# Nanobody replacements at an interface with TssJ

Target, the type VI secretion system lipoprotein TssJ: MLPTSLIKTMRWLMPFIAISLTGCGVAQSVTDGTKSAFNSVFYKKIKILHLDFTARETLNIDARENNPLSEPVVVRVYQLKDRKIFDKTVYMQLLQDDSSILKDDMLASRDVVVKPGGDASLDMPMEEAAQFVAVVGLFRHPDEVNSTWKQVIKRSDLDPDKPRTLEAGENHLTLQPLKDN

Starting nanobody (numbered sequentially along the chain, as is the target): QVQLVESGGGLVQAGGSLRLSCAASGRTLRNYTVGWFRQAPGKEREFVAAISLIIGSTYYADSVKGRFTISRDNAKNTVYLQMNSLKPEDTAVYYCAAGFLPYYGYPPEDKYDYWGQGTQVTVSS

Structure prediction before any mutation:
Amino acid sequence: MLPTSLIKTMRWLMPFIAISLTGCGVAQSVTDGTKSAFNSVFYKKIKILHLDFTARETLNIDARENNPLSEPVVVRVYQLKDRKIFDKTVYMQLLQDDSSILKDDMLASRDVVVKPGGDASLDMPMEEAAQFVAVVGLFRHPDEVNSTWKQVIKRSDLDPDKPRTLEAGENHLTLQPLKDN
Amino acid sequence: QVQLVESGGGLVQAGGSLRLSCAASGRTLRNYTVGWFRQAPGKEREFVAAISLIIGSTYYADSVKGRFTISRDNAKNTVYLQMNSLKPEDTAVYYCAAGFLPYYGYPPEDKYDYWGQGTQVTVSS
Repeated sequence: MLPTSLIKTMRWLMPFIAISLTGCGVAQSVTDGTKSAFNSVFYKKIKILHLDFTARETLNIDARENNPLSEPVVVRVYQLKDRKIFDKTVYMQLLQDDSSILKDDMLASRDVVVKPGGDASLDMPMEEAAQFVAVVGLFRHPDEVNSTWKQVIKRSDLDPDKPRTLEAGENHLTLQPLKDN
Repeated sequence: QVQLVESGGGLVQAGGSLRLSCAASGRTLRNYTVGWFRQAPGKEREFVAAISLIIGSTYYADSVKGRFTISRDNAKNTVYLQMNSLKPEDTAVYYCAAGFLPYYGYPPEDKYDYWGQGTQVTVSS
């Protein structure tokens, strides 16, 4: 994750290397090299994937029970080359056979346990070939109607200065909107 | 389809130790609860220990607490039962079983979908 001060500087300084000093190809190449260094920061190169998780007090329940108890939920994070197979995979297939089903796409995976009303964080090395980050809640009785037991974040939407947070609820995950930090 | 194969059974003196292995093929166990059950001649099969591979929690029957330890090696797709301080009463055929249970706790015996063939453990005095 890049330092917060560098990110703030990027927001302030973004337009001031007025690229526009000259219109020649060599200057463009040098300017592009400088923009490439800034674009490395602006392209939001990620060496460590960081995700935050928060949970509702009512977590991972089976509402069909007379007195449904909140339980911890395992959240599994995949780094994928491609999302197509993951998007079509139904909950039970994924849980029973994720290694086989995602073998060609899965570059890395990591589990984190989130407790009712609790918070958790995950850090893992960001795979260079990863194009998507898929997040699954291993719920007792997942929301399969809306498929909210899973979420996918595009690599291009990740910002090391604005780590994403997912909220876990009764049977679903919600990707929280970005906040200013 | 999961196939389970137990190994590591045998004859051991009272007070001795054995380590049972439950190796799975066909699918990874990482999403399952794996349990050990045992059945002595003329008795009903009884629960021994379980490990939830999703949550990582472990569970033991009172008769084996402090003496038996269940563990796993995900790279080998194998669950182990380390049995220490063995007693003649531990003599039984030991079965491993796998069931899918994505919540806190372990499955009731009838919710284990896959069973091994069993391995004999005999504890002599």

All structures and binding outcomes here are predictions from modelled interfaces, not measurements.

## R27N

R27N, in CDR1, ranked about level with the starting design, which remained the template. The starting design had no reliable pose, and the mutant's Asn27 only grazed target Asp97, which gave little to explain a gain or a loss.

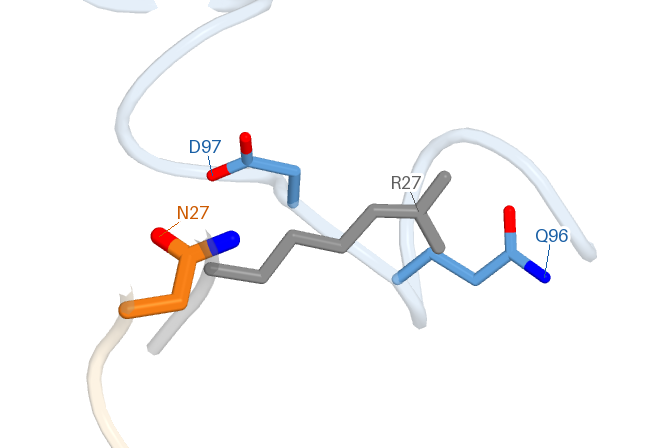
R27N near target Gln96 and Asp97, with the old side chain gray, the new one orange and target residues blue. These views use one predicted model apiece and draw its polar contacts as dashes; the discussion ignores those that don't recur across predictions.

## N31D and F100V

Pairing N31D in CDR1 with F100V in CDR3 was predicted to impair binding, and neither was kept. The pair added a negative charge and shrank an aromatic side chain, but neither template nor mutant could be placed reliably, so the cause stayed unclear.

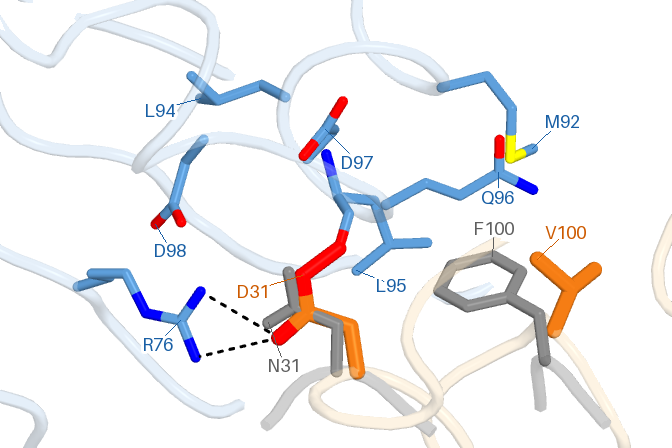
N31D and F100V near target Arg76, Met92, Leu95 and Gln96.

## N31T and Y103M

The mutant carrying N31T and the CDR3 replacement Y103M ranked worse and was dropped. It exchanged an amide for a hydroxyl and an aromatic ring for a flexible chain. With both poses uncertain, no contact could account for the decline.

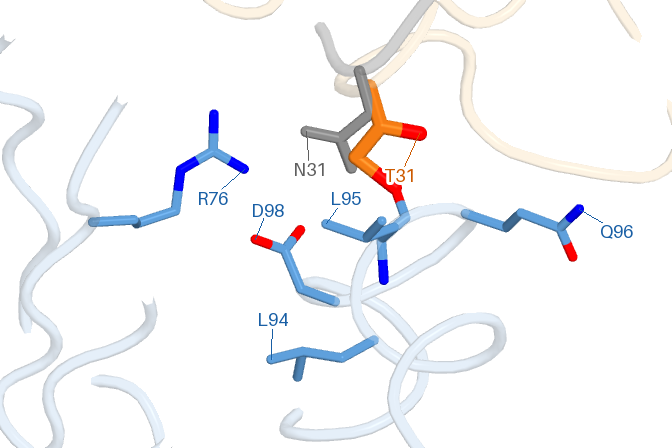
N31T near target Arg76, Leu95 and Gln96.

## I55P and F100L

I55P in CDR2 together with F100L was predicted to stabilize the complex, and this mutant became the template. A defined pose emerged, with Leu100 packed against Leu95 and Gln96 in a target helix and Pro55 just brushing target Val113. Leucine may have fitted the helix better than a rigid ring, and proline may have stiffened CDR2, but their effects were not separated.

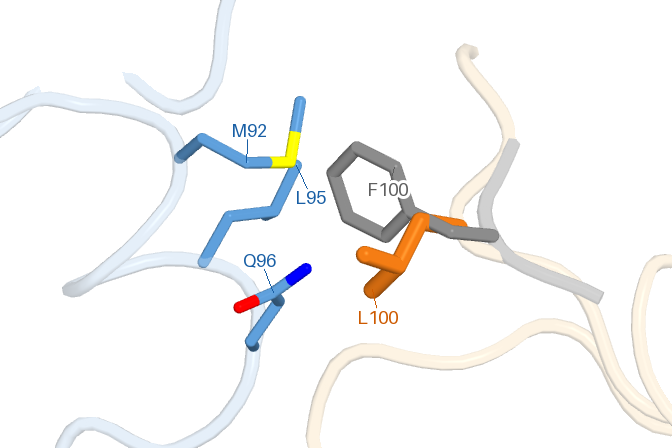
F100L beside target Met92, Leu95 and Gln96.

## N31K and L100I

With N31K and L100I, predicted binding was much weaker, so the template stood. Asn31 had hydrogen-bonded to target Arg76 and the backbone of target Leu95, while also packing on Leu95. The mutant had no dependable pose. Lysine would bring a positive charge toward Arg76, and isoleucine's earlier branch could disturb the fit against the helix; either might have contributed.

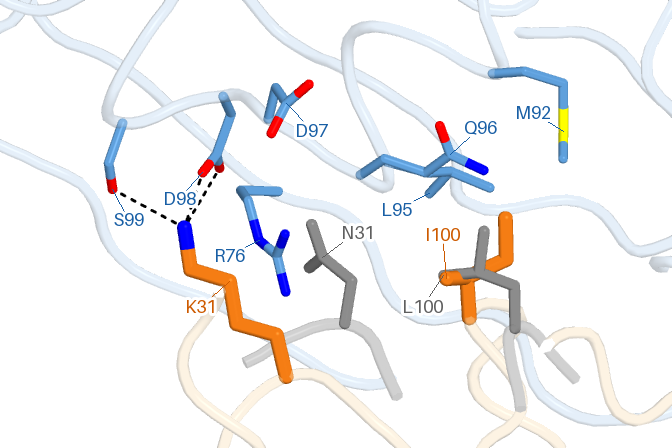
N31K and L100I near target Arg76, Met92, Leu95 and Gln96.

## L53W

L53W, in CDR2, ranked worse and was not retained. Leu53 had rested on Val74 in a target strand, and Trp53 kept that contact while also reaching target Leu138. The contacts did not explain the loss, but broader hydrophobic packing had not brought a better prediction.

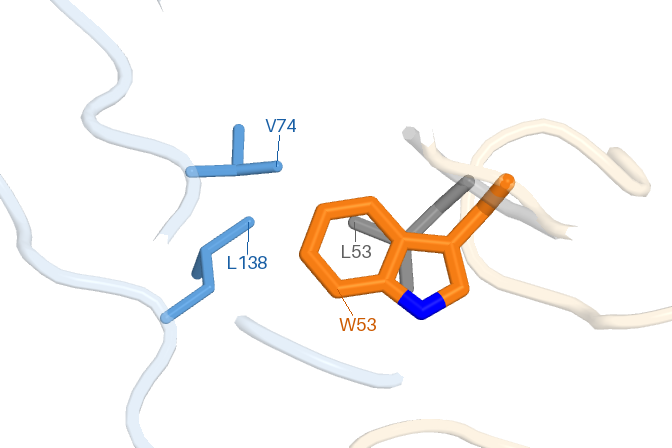
L53W beside target Val74 and Leu138.

## L53N and L100Y

L53N combined with L100Y was predicted to destabilize the complex, leaving the template unchanged. The leucines had packed on target Val74 and on target Leu95 and Gln96, respectively; the mutant's pose was uncertain. A polar amide plausibly suited the valine poorly, and tyrosine may have been too bulky for the helix.

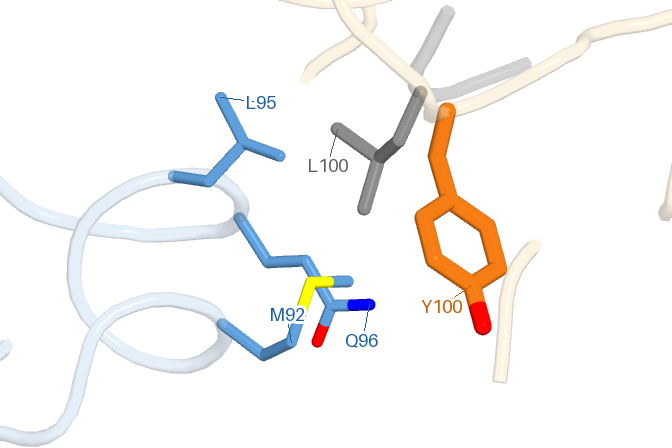
L100Y beside target Met92, Leu95 and Gln96.

## L53W and L100F

The L53W and L100F mutant ranked far worse and was set aside. The same leucine contacts gave way to an unreliable pose. L53W alone had cost less and preserved a pose, which suggested that leucine suited position 100 better than phenylalanine, at least alongside Trp53.

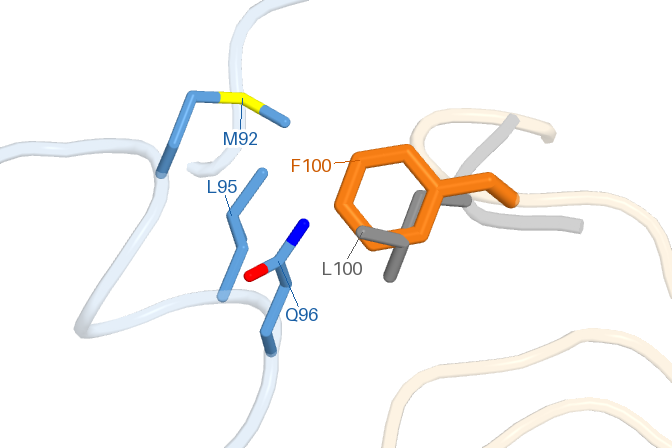
L100F beside target Met92, Leu95 and Gln96.

## R30T and Y103E

R30T in CDR1 with Y103E was predicted to impair binding severely, and both were discarded. Arg30 had formed a salt bridge with target Asp111, hydrogen-bonded to Ser109 and packed on Arg76 despite their like charges. Tyr103 had only skimmed target Glu71. The mutant could not be placed with confidence, perhaps because threonine could not supply the salt bridge or because glutamate was repelled by Glu71.

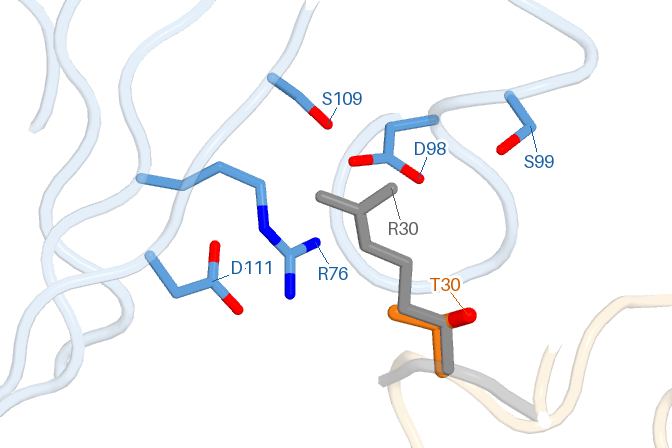
R30T laid onto the template's pose, near target Arg76, Asp98, Ser109 and Asp111.

## R30E and Y104Q

Predicted binding was far weaker for R30E plus the CDR3 replacement Y104Q, and the template stayed. No reliable pose remained. Tyr104 had made no consistent target contact, whereas glutamate at position 30 would face target Asp111 with a like charge. That made the charge reversal the likelier cause, although it was not tested alone.

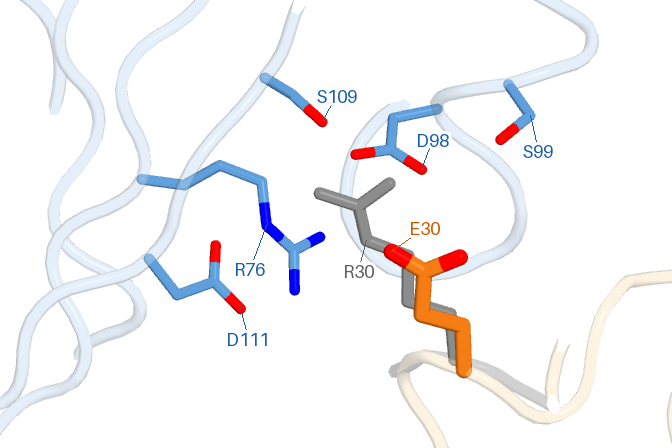
R30E laid onto the template's pose, near target Arg76, Asp98, Ser109 and Asp111.

## R30T

R30T on its own ranked far worse and was rejected. Losing Arg30, with its contacts to target Arg76, Ser109 and Asp111, was therefore enough to leave the pose unresolved. Short, neutral threonine presumably lacked the reach and charge this site needed.

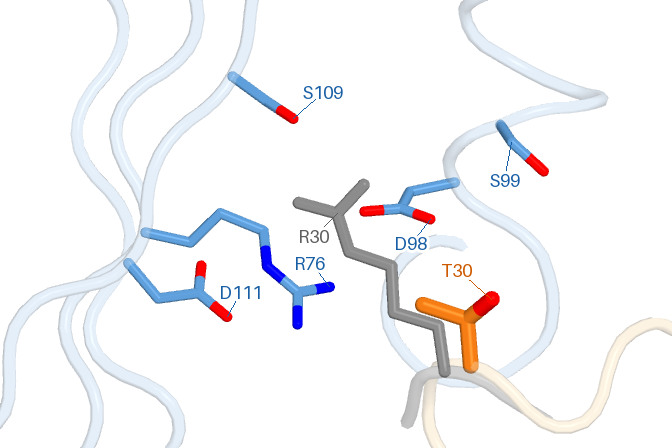
R30T near target Arg76, Asp98, Ser109 and Asp111.

## L100N and P102E

Two CDR3 replacements, L100N and P102E, were predicted to destabilize the complex greatly, and neither was carried forward. Leu100 had packed on the target helix and Pro102 had lightly touched target Arg140, but the mutant had no settled pose. Any attraction between glutamate and Arg140 was apparently insufficient; lost hydrophobic packing or an altered loop shape could have been responsible.

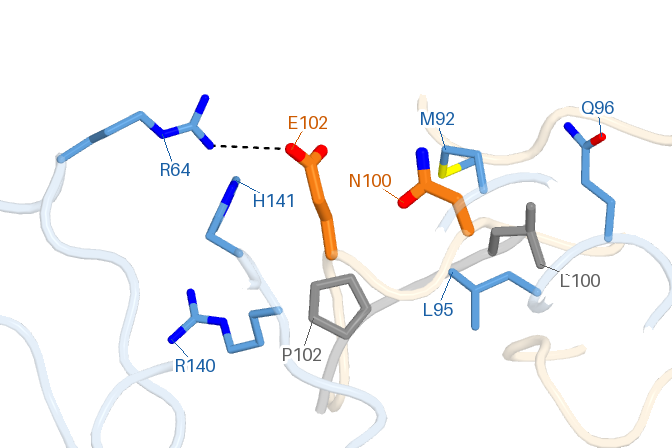
L100N and P102E near target Met92, Leu95, Gln96 and Arg140.

## P102L

P102L was predicted to improve binding greatly and gave a new template. Pro102 had grazed target Arg140, yet Leu102 made no lasting target contact. Instead the pose shifted: binder Ile54 now packed on target Pro72, and binder Tyr103 on Arg140. Binder Arg30 lost its hydrogen bond to Ser109, and binder Leu53 its packing on Val74. The benefit seemed indirect, perhaps because removing proline's backbone constraint let CDR3 settle differently.

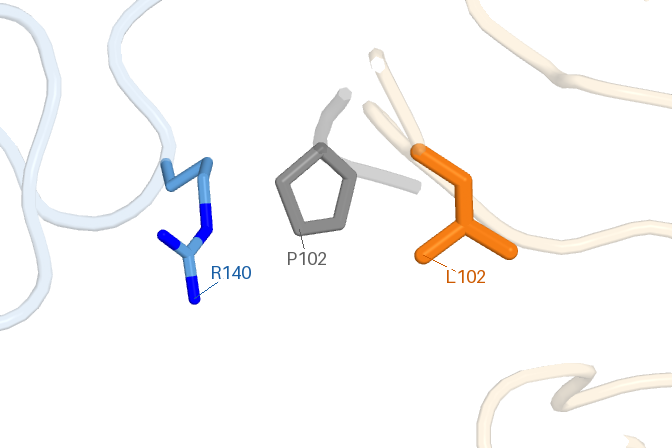
P102L near target Arg140.

## Y104G and P108D

Y104G and P108D, both in CDR3, together ranked better and entered the template. In the shifted pose Tyr104 had packed on target Glu71 and Pro72, whereas Gly104 scarcely reached Glu71. Position 108 had no steady target contact before or after. Direct contacts thus did not explain the gain. Added loop flexibility was a possible reason, but neither replacement could be credited individually.

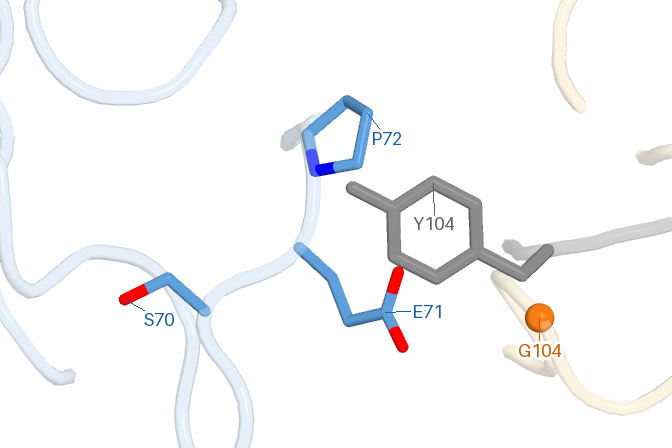
Y104G near target Ser70, Glu71 and Pro72.

## R30A

R30A made predicted binding much weaker and was not adopted. In this template Arg30 formed salt bridges with target Asp98 and Asp111 and still packed on Arg76, while Ala30 held no consistent contact. As with threonine and glutamate, the result pointed to a need for a long, positively charged side chain.

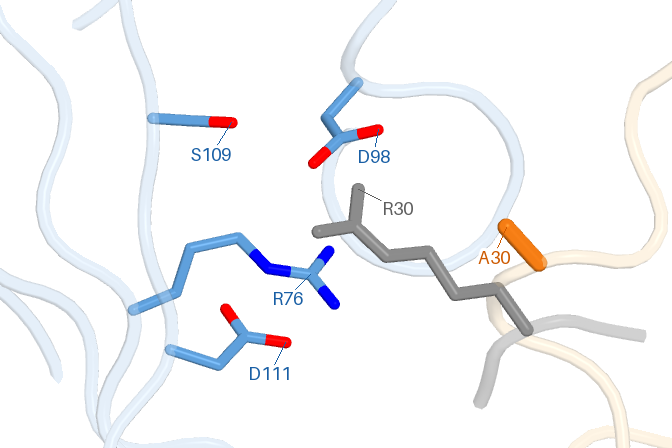
R30A near target Arg76, Asp98, Ser109 and Asp111.

## The resulting design

The best design carried I55P, F100L, P102L, Y104G and P108D. It ranked far better than the start and had a confidently predicted interface.

Final nanobody: QVQLVESGGGLVQAGGSLRLSCAASGRTLRNYTVGWFRQAPGKEREFVAAISLIPGSTYYADSVKGRFTISRDNAKNTVYLQMNSLKPEDTAVYYCAAGLLLYGGYPDEDKYDYWGQGTQVTVSS

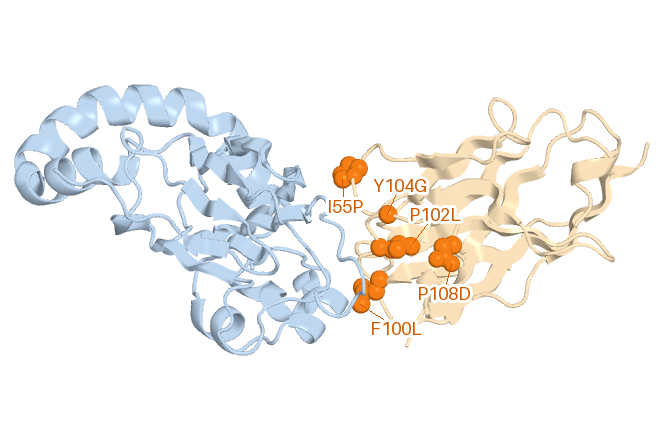
The final complex, with the target pale blue, the binder pale orange and side chains that differ from the start as orange spheres.

## What the predictions favor against TssJ

The clearest preference was for arginine at binder position 30, bridging to target Asp98 and Asp111 even with target Arg76 nearby. Beside it, binder Asn31 offered a neutral amide that hydrogen-bonded to Arg76 and the Leu95 backbone, and binder Arg27 packed on target Gln96.

Hydrophobic surfaces were met by medium-sized aliphatic side chains. Binder Leu100 covered target Met92 and Leu95, and Leu101 covered Tyr91, Leu95 and Leu138. In CDR2, Leu53 again rested on target Val74, with Ile54 against Pro72 and Val113. Binder Tyr103 supplied a broad aromatic contact across target Asn60, Glu71 to Val74 and Arg140, and hydrogen-bonded to the backbones of Val74 and Leu138. Positions 54 and 101 were never varied, so their roles rested on modelled contacts alone.

The predictions favored leucine over proline at binder position 102, apparently for loop shape, and Gly104 with Asp108 as a pair. They argued against shortening or neutralizing Arg30 and against tryptophan at position 53. Replacing Asn31, Leu100 or Tyr103 also went with poorer rankings, though only in paired mutants, so those cautions are less certain.